# A minibinder against a Rid family hydrolase

The target, a bacterial Rid family detoxifying hydrolase: MKEIMHSTYAHTPVGPYSLAVKAGSLIFMSGQIAPAATGANLYEAQTRAILNTIQSILHSWQLTMDNILKATIFLTDMNQFSVVNDVYASFFPTTPPARSCVEVSSLPKDSKVEIEVIVTAE

The starting binder, 73 residues long: GFTVYVFAKRNGRWYFVMIQSETDDPDDLDSYRFIVSVDNKFIGEYDKDELEEEFGEDIKEEAIDLALAYLKR

Computed backbone of the complex, before any changes:
């Protein structure tokens, strides 16, 4: 059975999607973006904002970053991978999730980074 | 409403503050909700006065100043 998950730490969806969907012990979270994040390097700033937001959302479900099983990183410039990866690594000091990282032509709202996660509720 | 992200480094620690408001008025500071992480660890959610009490006026003022600069650009 499919359960729609909500969190006050996430934007209210403005289209035909849910923040996250739970089936059994697995939670599939929509890709997160942070176009409002600012800084000298937008890849760094958006990655940090996205991961802090994901952490807050997980906290509202009484989960932590250690419950993430898979992360998929979308970025618009693979030359920025090391910057994104350094921030990413700081959120997973022990057992990191499975990961994919891909370059895409564009992301919503002119975002530079988007991260989606699959999470375990147990 | 709006969401703004603010990062600051103070006393060797990184502060991440996500600011949310249900209103469209960036000068309605009492509507602001502050979600704070320190050194990548979630801390909690605060209104304006609680943020000052917990983290001090300097963090509150910097977070608000950065948010207003972004929102009024």
């Amino acid at each position: 059975m499919k359960e729609i998950m909500h969190s006050t730490y996430a934007h209210t969806p403005v289209g035909p999607y849910s923040l996250a969907v739970k089936a059994g012990s697995l939670i599939f979270m929509s890709g997160q973006i942070a176009p409002a994040a600012t800084g000298a390097n937008l890849y760094e700033a958006q990655t940090r904002a996205i991961l802090n937001t994901i952490q807050s959302i997980l906290h509202s479900w009484q989960l932590t970053m250690d419950n993430i099983l898979k992360a998929t990183i979308f970025l618009t410039d693979m030359n920025q991978f090391s910057v994104v990866n350094d921030v990413y690594a700081s959120f997973f000091p022990t057992t990191p999730p499975a990961r994919s990282c891909v370059e895409v032509s564009s992301l919503p709202k002119d975002s530079k980074v988007e991260i989606e996660v699959i999470v375990t509720a147990e | 409403g709006f969401t703004v992200y603010v990062f600051a480094k103070r006393n060797g620690r990184w502060y991440f503050v996500m600011i949310q408001s249900e209103t469209d008025d960036p000068d309605d500071l009492d509507s602001y909700r502050f979600i704070v992480s320190v050194d990548n660890k979630f801390i909690g959610e605060y209104d304006k006065d609680e943020l000052e009490e917990e983290f001090g006026e300097d963090i509150k003022e910097e977070a608000i100043d950065l948010a207003l600069a972004y929102l009024k650009r």

The site combines a helical surface of the target, including A49, N52, Q55, S56 and H59, with loops around T8 to H11, I33 to T38, and nearby S90 and F91. The binder meets it mainly with a four-stranded sheet, helped by Y70 on its second helix. Every structure and binding outcome here is computed, not measured. Each mutant is built from, and compared with, the working design, meaning the best one so far.

## The face of the sheet

If the binder undergoes M18F, its complex with the target is predicted to form less readily. The methionine, on strand 2, only grazes target Y9 and T53, and the mutant cannot be placed reliably. A rigid ring may fit poorly where a flexible chain does.

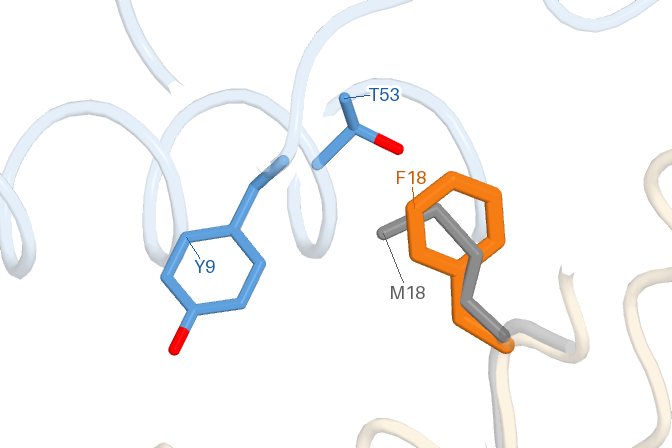
M18F near target Y9 and T53, with the old side chain gray, the new one orange and target residues blue. Only one of the repeated predictions is pictured each time, with dashes for its possible hydrogen bonds; the description keeps to bonds found in a majority of the models.

With I35L and F42Q, the binder is predicted to bind less well than the working design. Binder I35, on strand 3, rests against target Y9, while F42, on strand 4, covers target Y9, Q55, S56 and H59 and makes a backbone hydrogen bond to Q55. No dependable complex emerges. Losing the ring is a plausible cause, but the reshaped neighbor could contribute.

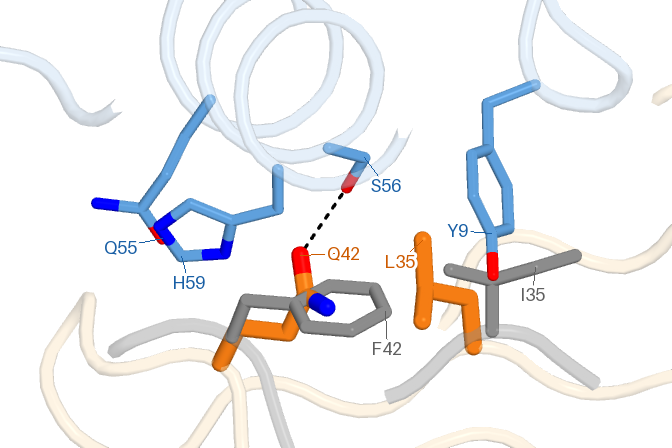
F42Q and I35L with target Y9, Q55, S56 and H59.

The M18Q and F42E mutant gives a predicted loss of affinity. Both substitutions turn nonpolar side chains near target Y9 into polar ones, which generally cost more to take out of water. The binding mode becomes uncertain, and the two effects cannot be separated.

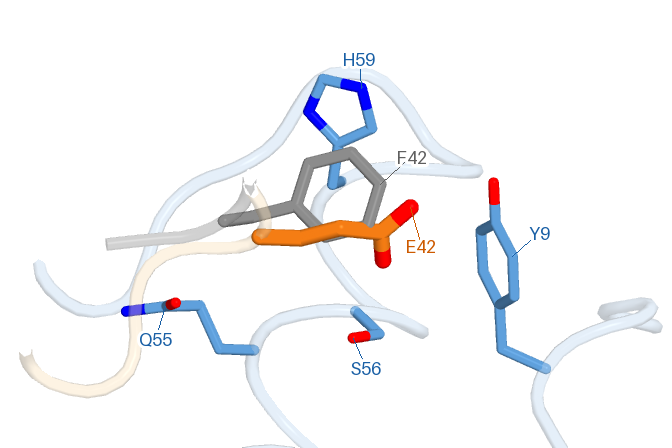
F42E, laid onto the earlier design's pose, with target Y9, Q55, S56 and H59.

## The rim of the interface

Taken together, N11D and L66E appear to favor binding in the model, and both are carried forward. Neither binder position, one in a loop and one on helix 2, touches the target consistently before or after, and binder F42 even loses its backbone bond to target Q55. The contacts do not explain the gain.

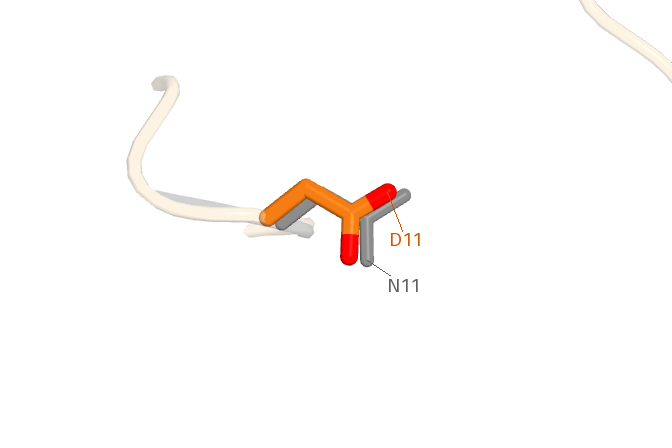
N11D, with no target residue close enough to draw.

For K41E, the computed effect on binding is about nil, so the lysine stays. Either side chain at this strand 4 position just brushes target Q55, and binder F42 recovers its backbone bond to that residue. Tolerance of a charge reversal suggests that position 41 contributes little.

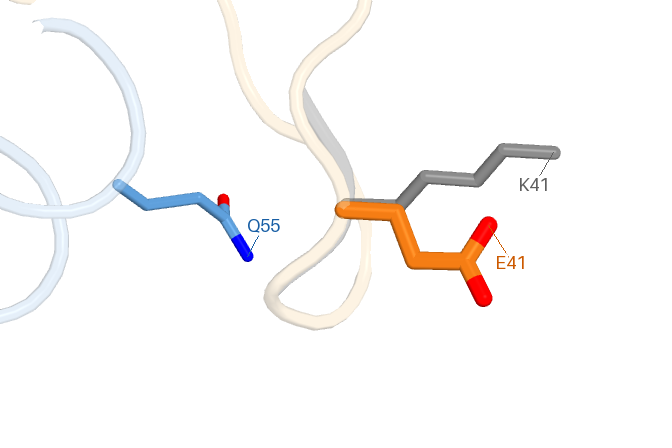
K41E beside target Q55.

## The aromatic contacts

With Y5L and Y70W introduced, the complex is expected to form less readily. Binder Y5, on strand 1, lies across target A34, A36, A37 and A49, and Y70 meets target A36 and T38. Alanines offer a shallow surface that suits a flat ring. The mutant has no convincing placement, perhaps because leucine covers less of that surface or tryptophan crowds it.

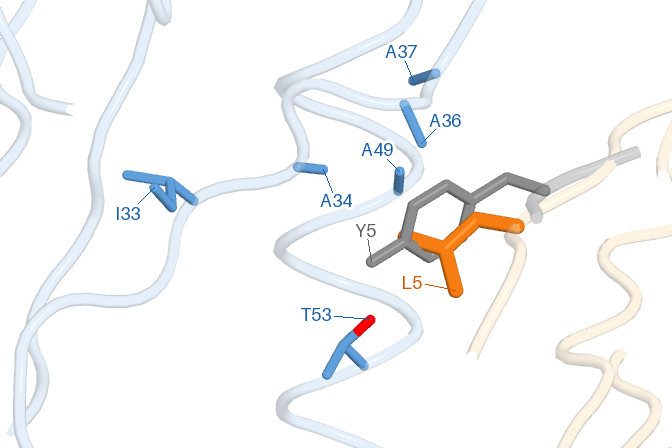
Y5L with target I33, A34, A36, A37, A49 and T53.

With F42E alone, the binder is predicted to fall far below the working design. The phenylalanine's contacts with target Y9, Q55, S56 and H59 give way to an unresolved complex. This mutant isolates position 42, and suggests that a small charged group cannot replace a broad ring against these side chains.

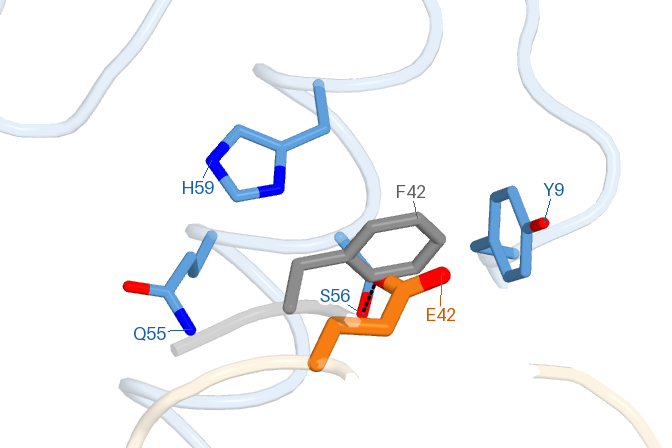
F42E with target Y9, Q55, S56 and H59.

Combining Y5F with N40F brings a large predicted loss of affinity. The first substitution removes only a hydroxyl over the target's alanine patch. The second replaces a loop asparagine that hydrogen-bonds to the side chain and backbone of target S90, leans on target F91 and reaches target Q55 through its own backbone. No trustworthy arrangement remains. I suspect the lost amide, though neither change is tested alone.

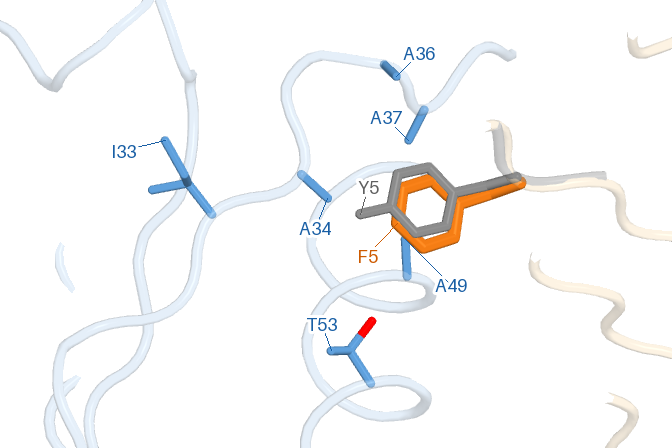
Y5F with target I33, A34, A36, A37, A49 and T53.

As a pair, F16T and M18Y appear to disfavor modelled binding strongly. On strand 2, F16 sits against target A49 and N52, and M18 by now contacts target Y9. The mutant's position on the target is undetermined. Threonine gives up surface, while tyrosine, like the earlier phenylalanine, may be too bulky at 18.

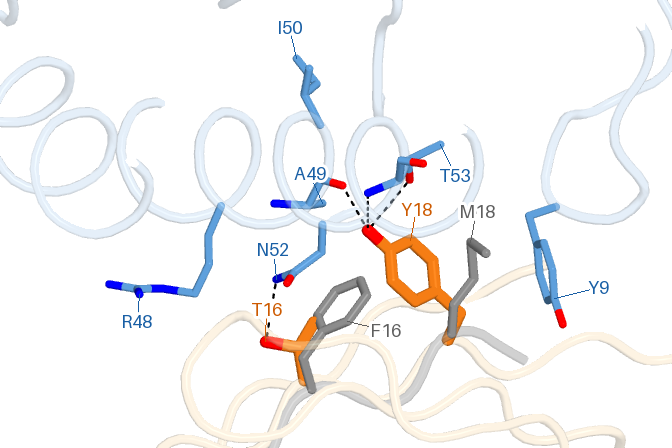
M18Y and F16T with target Y9, R48, A49, I50, N52 and T53.

The predicted effect of K41R with F42W is roughly neutral, and neither is kept. Arginine skims target Q55 as lysine does. Tryptophan gives up target Y9 but retains Q55, S56 and H59, adding a hydrogen bond to S56 and a backbone bond to Q55. A larger ring seems acceptable here, perhaps trading one contact for others.

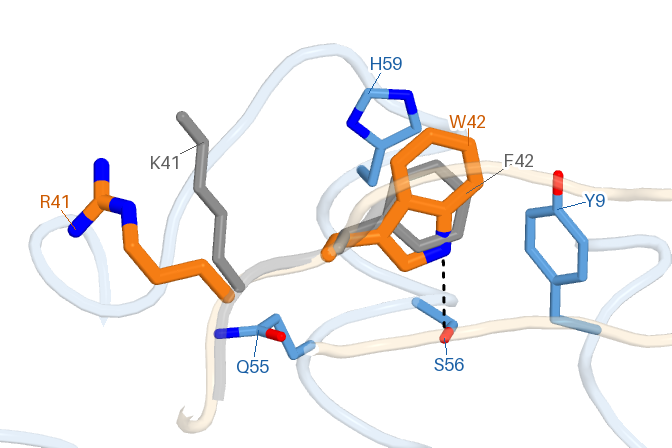
F42W and K41R with target Y9, Q55, S56 and H59.

If the binder takes F16A and F42M, the complex is predicted to form far less readily. This removes the ring over target A49 and N52 along with the ring over target Y9, Q55, S56 and H59, and the model settles on no clear arrangement. Methionine is hydrophobic, but the loss at 16 prevents us from judging it separately.

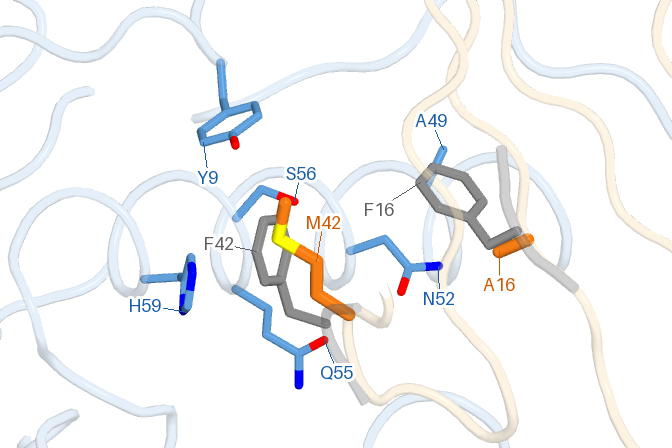
F42M and F16A with target Y9, A49, N52, Q55, S56 and H59.

## Strand 2 and its neighbors

With W14N, the binder is expected to bind far better than the working design, and this mutant takes its place. Neither tryptophan nor asparagine at this strand 2 position keeps a contact with the target. Nearby, binder F7 regains the contact with target A45 seen in the starting design. Removing the bulky ring may let the sheet seat better, but the contacts hardly account for so large a gain.

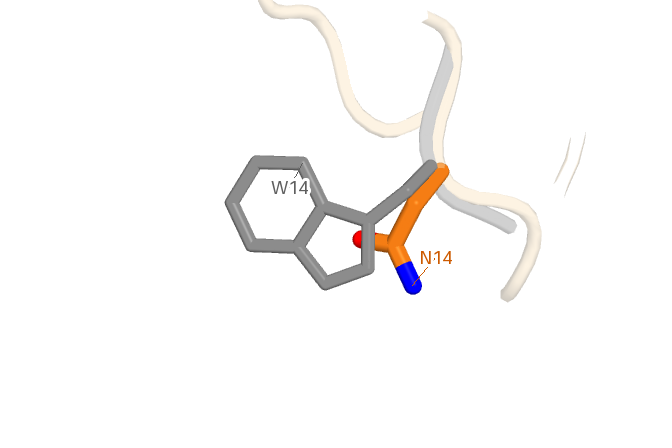
W14N, with no target residue near enough to show.

The Q20H and R33S mutant shows a predicted drop in affinity. Binder Q20, on strand 2, hydrogen-bonds to the backbone of target Y9, whereas histidine merely grazes that residue. Binder R33, on strand 3, bonds to the backbone and side chain of target T8, and serine loses touch altogether. The weaker hold on this loop probably explains the result.

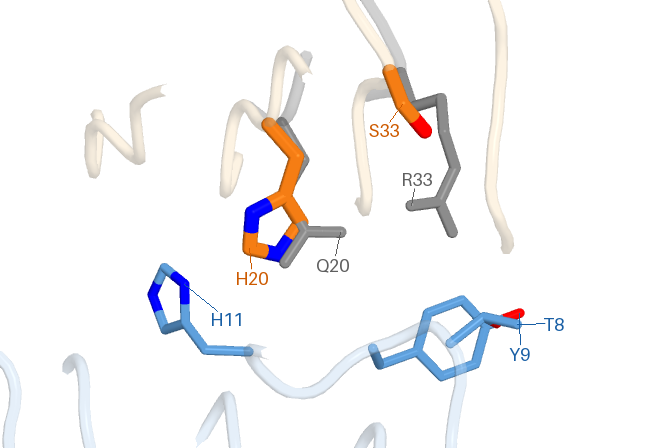
Q20H and R33S with target T8, Y9 and H11.

Together, R33Q and S37K appear strongly unfavorable to computed binding. The arginine bonded to target T8 is again shortened, while binder S37, only lightly touching target N52 and Q55, becomes long and charged. The complex is no longer well defined. Lost reach at 33 or crowding at 37 could be responsible.

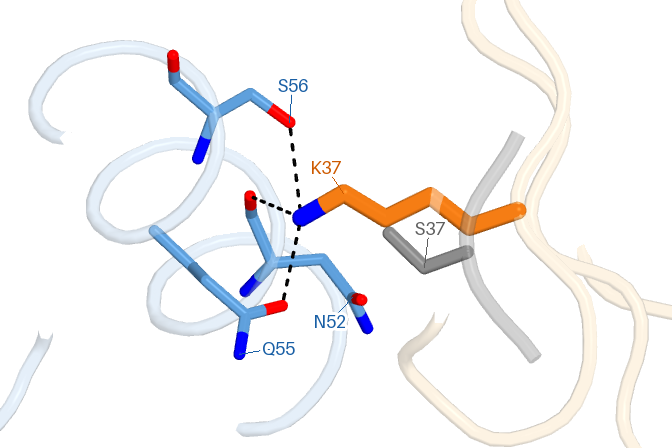
S37K with target N52, Q55 and S56.

For Q20L with E45D, the predicted effect is favorable, and both join the working design. Leucine exchanges the bond to the backbone of target Y9 for packing against target Y9 and H11. On strand 4, aspartate keeps contact with target Y9 but loses the glutamate's hydrogen bond. Binder E22 and the backbone of binder F2 now bond to target H11, binder T3 stops packing there, and binder M18 shifts from target Y9 to T53. Better engagement of H11 may outweigh the lost bonds, though neither substitution can take sole credit.

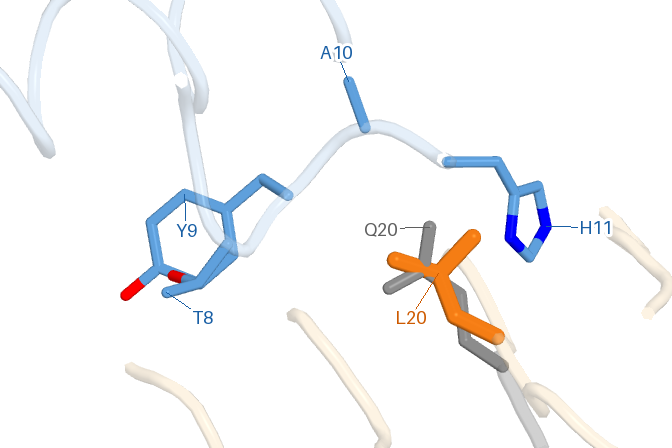
Q20L with target T8, Y9, A10 and H11.

After S21F, the complex is expected to form less readily. Serine and phenylalanine at this strand 2 position both have only marginal contact with target H11, and binder R33 actually gains a bond to target T8. The interface offers no explanation for the loss.

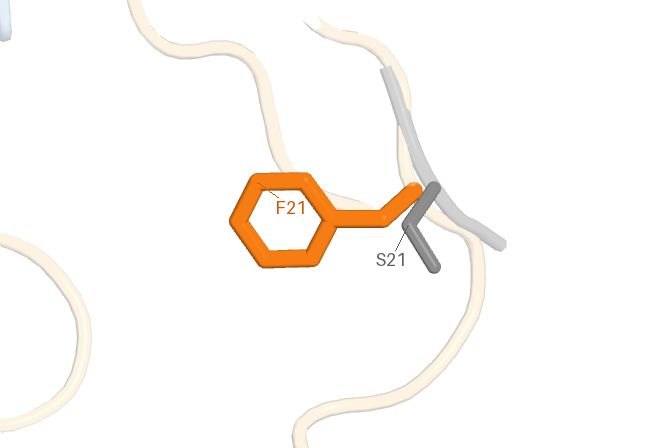
S21F, with no target residue close enough to draw.

## Contacts with the target's loops and helix

With L20D and Y70F, the binder is predicted to bind far more weakly than the working design. Phenylalanine preserves the contacts with target A36 and T38. Aspartate, however, abandons target Y9 and H11 and only brushes T8, and binder F2 and E22 lose their bonds to H11. Binder M18 returns from target T53 to Y9, and binder D45 gains a bond to Y9. Position 20 looks the likelier culprit, since a short carboxylate is a poor partner for ring faces.

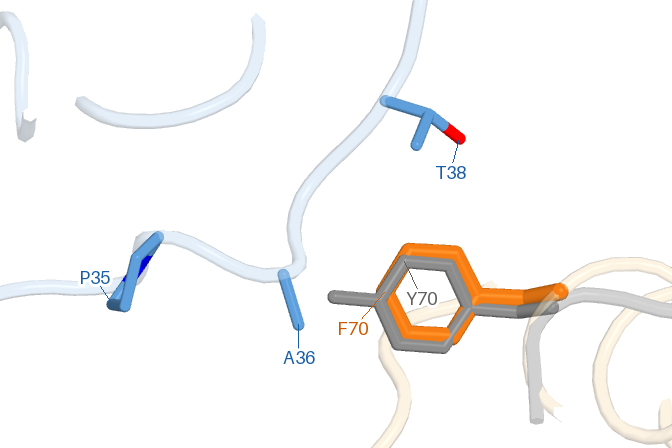
Y70F with target P35, A36 and T38.

S37D combined with Y70I yields a large predicted affinity loss. Aspartate turns the serine's slight contacts into packing against target N52 and a hydrogen bond to target Q55. Isoleucine loses target A36 and scarcely reaches T38. The missing ring, or the cost of burying a charge, may outweigh the new bond.

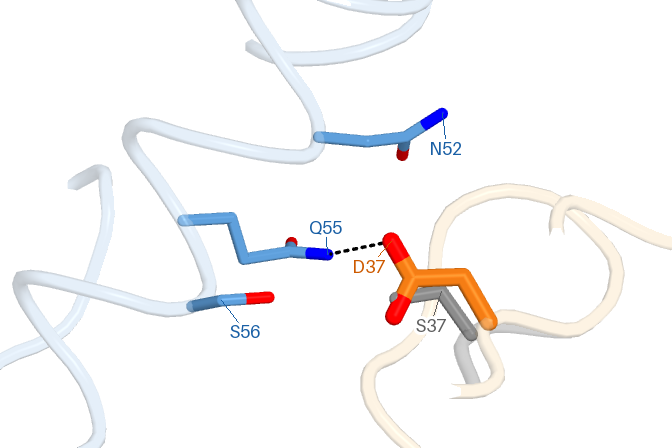
S37D with target N52, Q55 and S56.

Taken together, F42Y and D45Y appear to disfavor binding strongly in the prediction. Tyrosine 42 keeps the phenylalanine's contacts and adds a hydrogen bond to target Y9, which tyrosine 45 also touches, as aspartate does. Binder S37 gains a bond to target N52, but binder R33 and N40 lose theirs to the backbones of target T8 and S90. The added bulk around Y9 may shift the sheet, although the contacts only partly explain the loss.

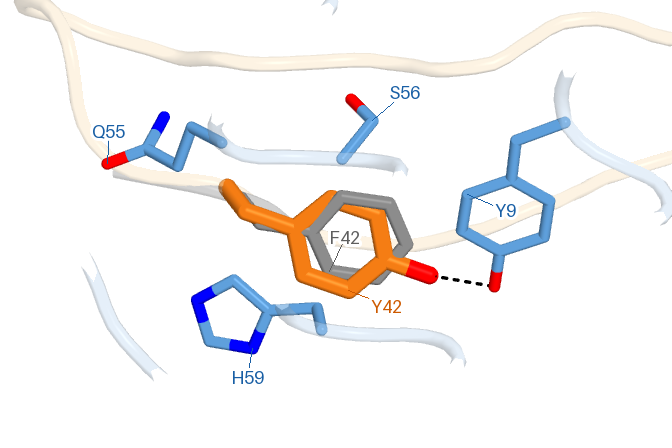
F42Y with target Y9, Q55, S56 and H59.

## What the target wants

The best design carries N11D, W14N, Q20L, E45D and L66E. It is predicted to bind far better than the starting binder, with a confidently modelled interface.

Its sequence: GFTVYVFAKRDGRNYFVMILSETDDPDDLDSYRFIVSVDNKFIGDYDKDELEEEFGEDIKEEAIDEALAYLKR

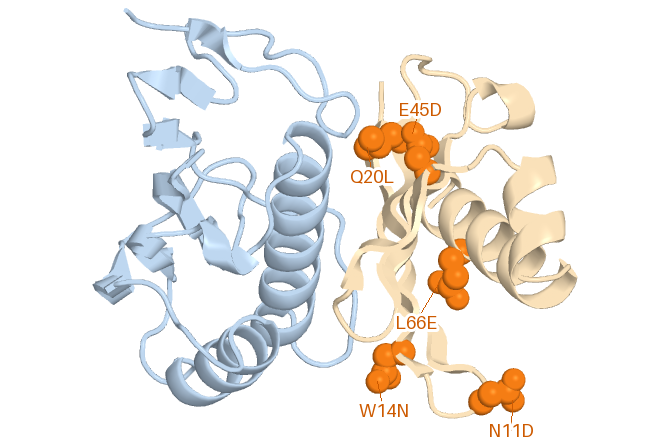
The final complex, with the target pale blue, the binder pale orange and side chains that differ from the start as orange spheres.

The predictions favor binder rings spread over the target's shallow surfaces: Y5 and Y70 at the alanine-rich loop, F7 and F16 around target A49, and F42 across target Y9, Q55, S56 and H59. Position 42 has the most direct evidence, with glutamate heavily penalized and tryptophan tolerated alongside K41R. Much of the rest comes from paired substitutions and is less certain.

Around target Y9 and H11, the models prefer moderately sized nonpolar side chains at binder 20 and 35, accompanied by D45, with flexible M18 against target T53. Polar anchors complete the interface: binder R33 to target T8, N40 to target S90, and F2, T3 and E22 to target H11. Away from direct contact, they favor asparagine over tryptophan at 14, and D11 with E66.

The predictions argue against rings at binder 18 and 21 and, more tentatively, against charge at 20 or 37, tyrosines at both 42 and 45, and trimming F16, R33 or Y70. An extra hydrogen bond is no guarantee of better predicted binding, since several mutants gain one and still lose ground.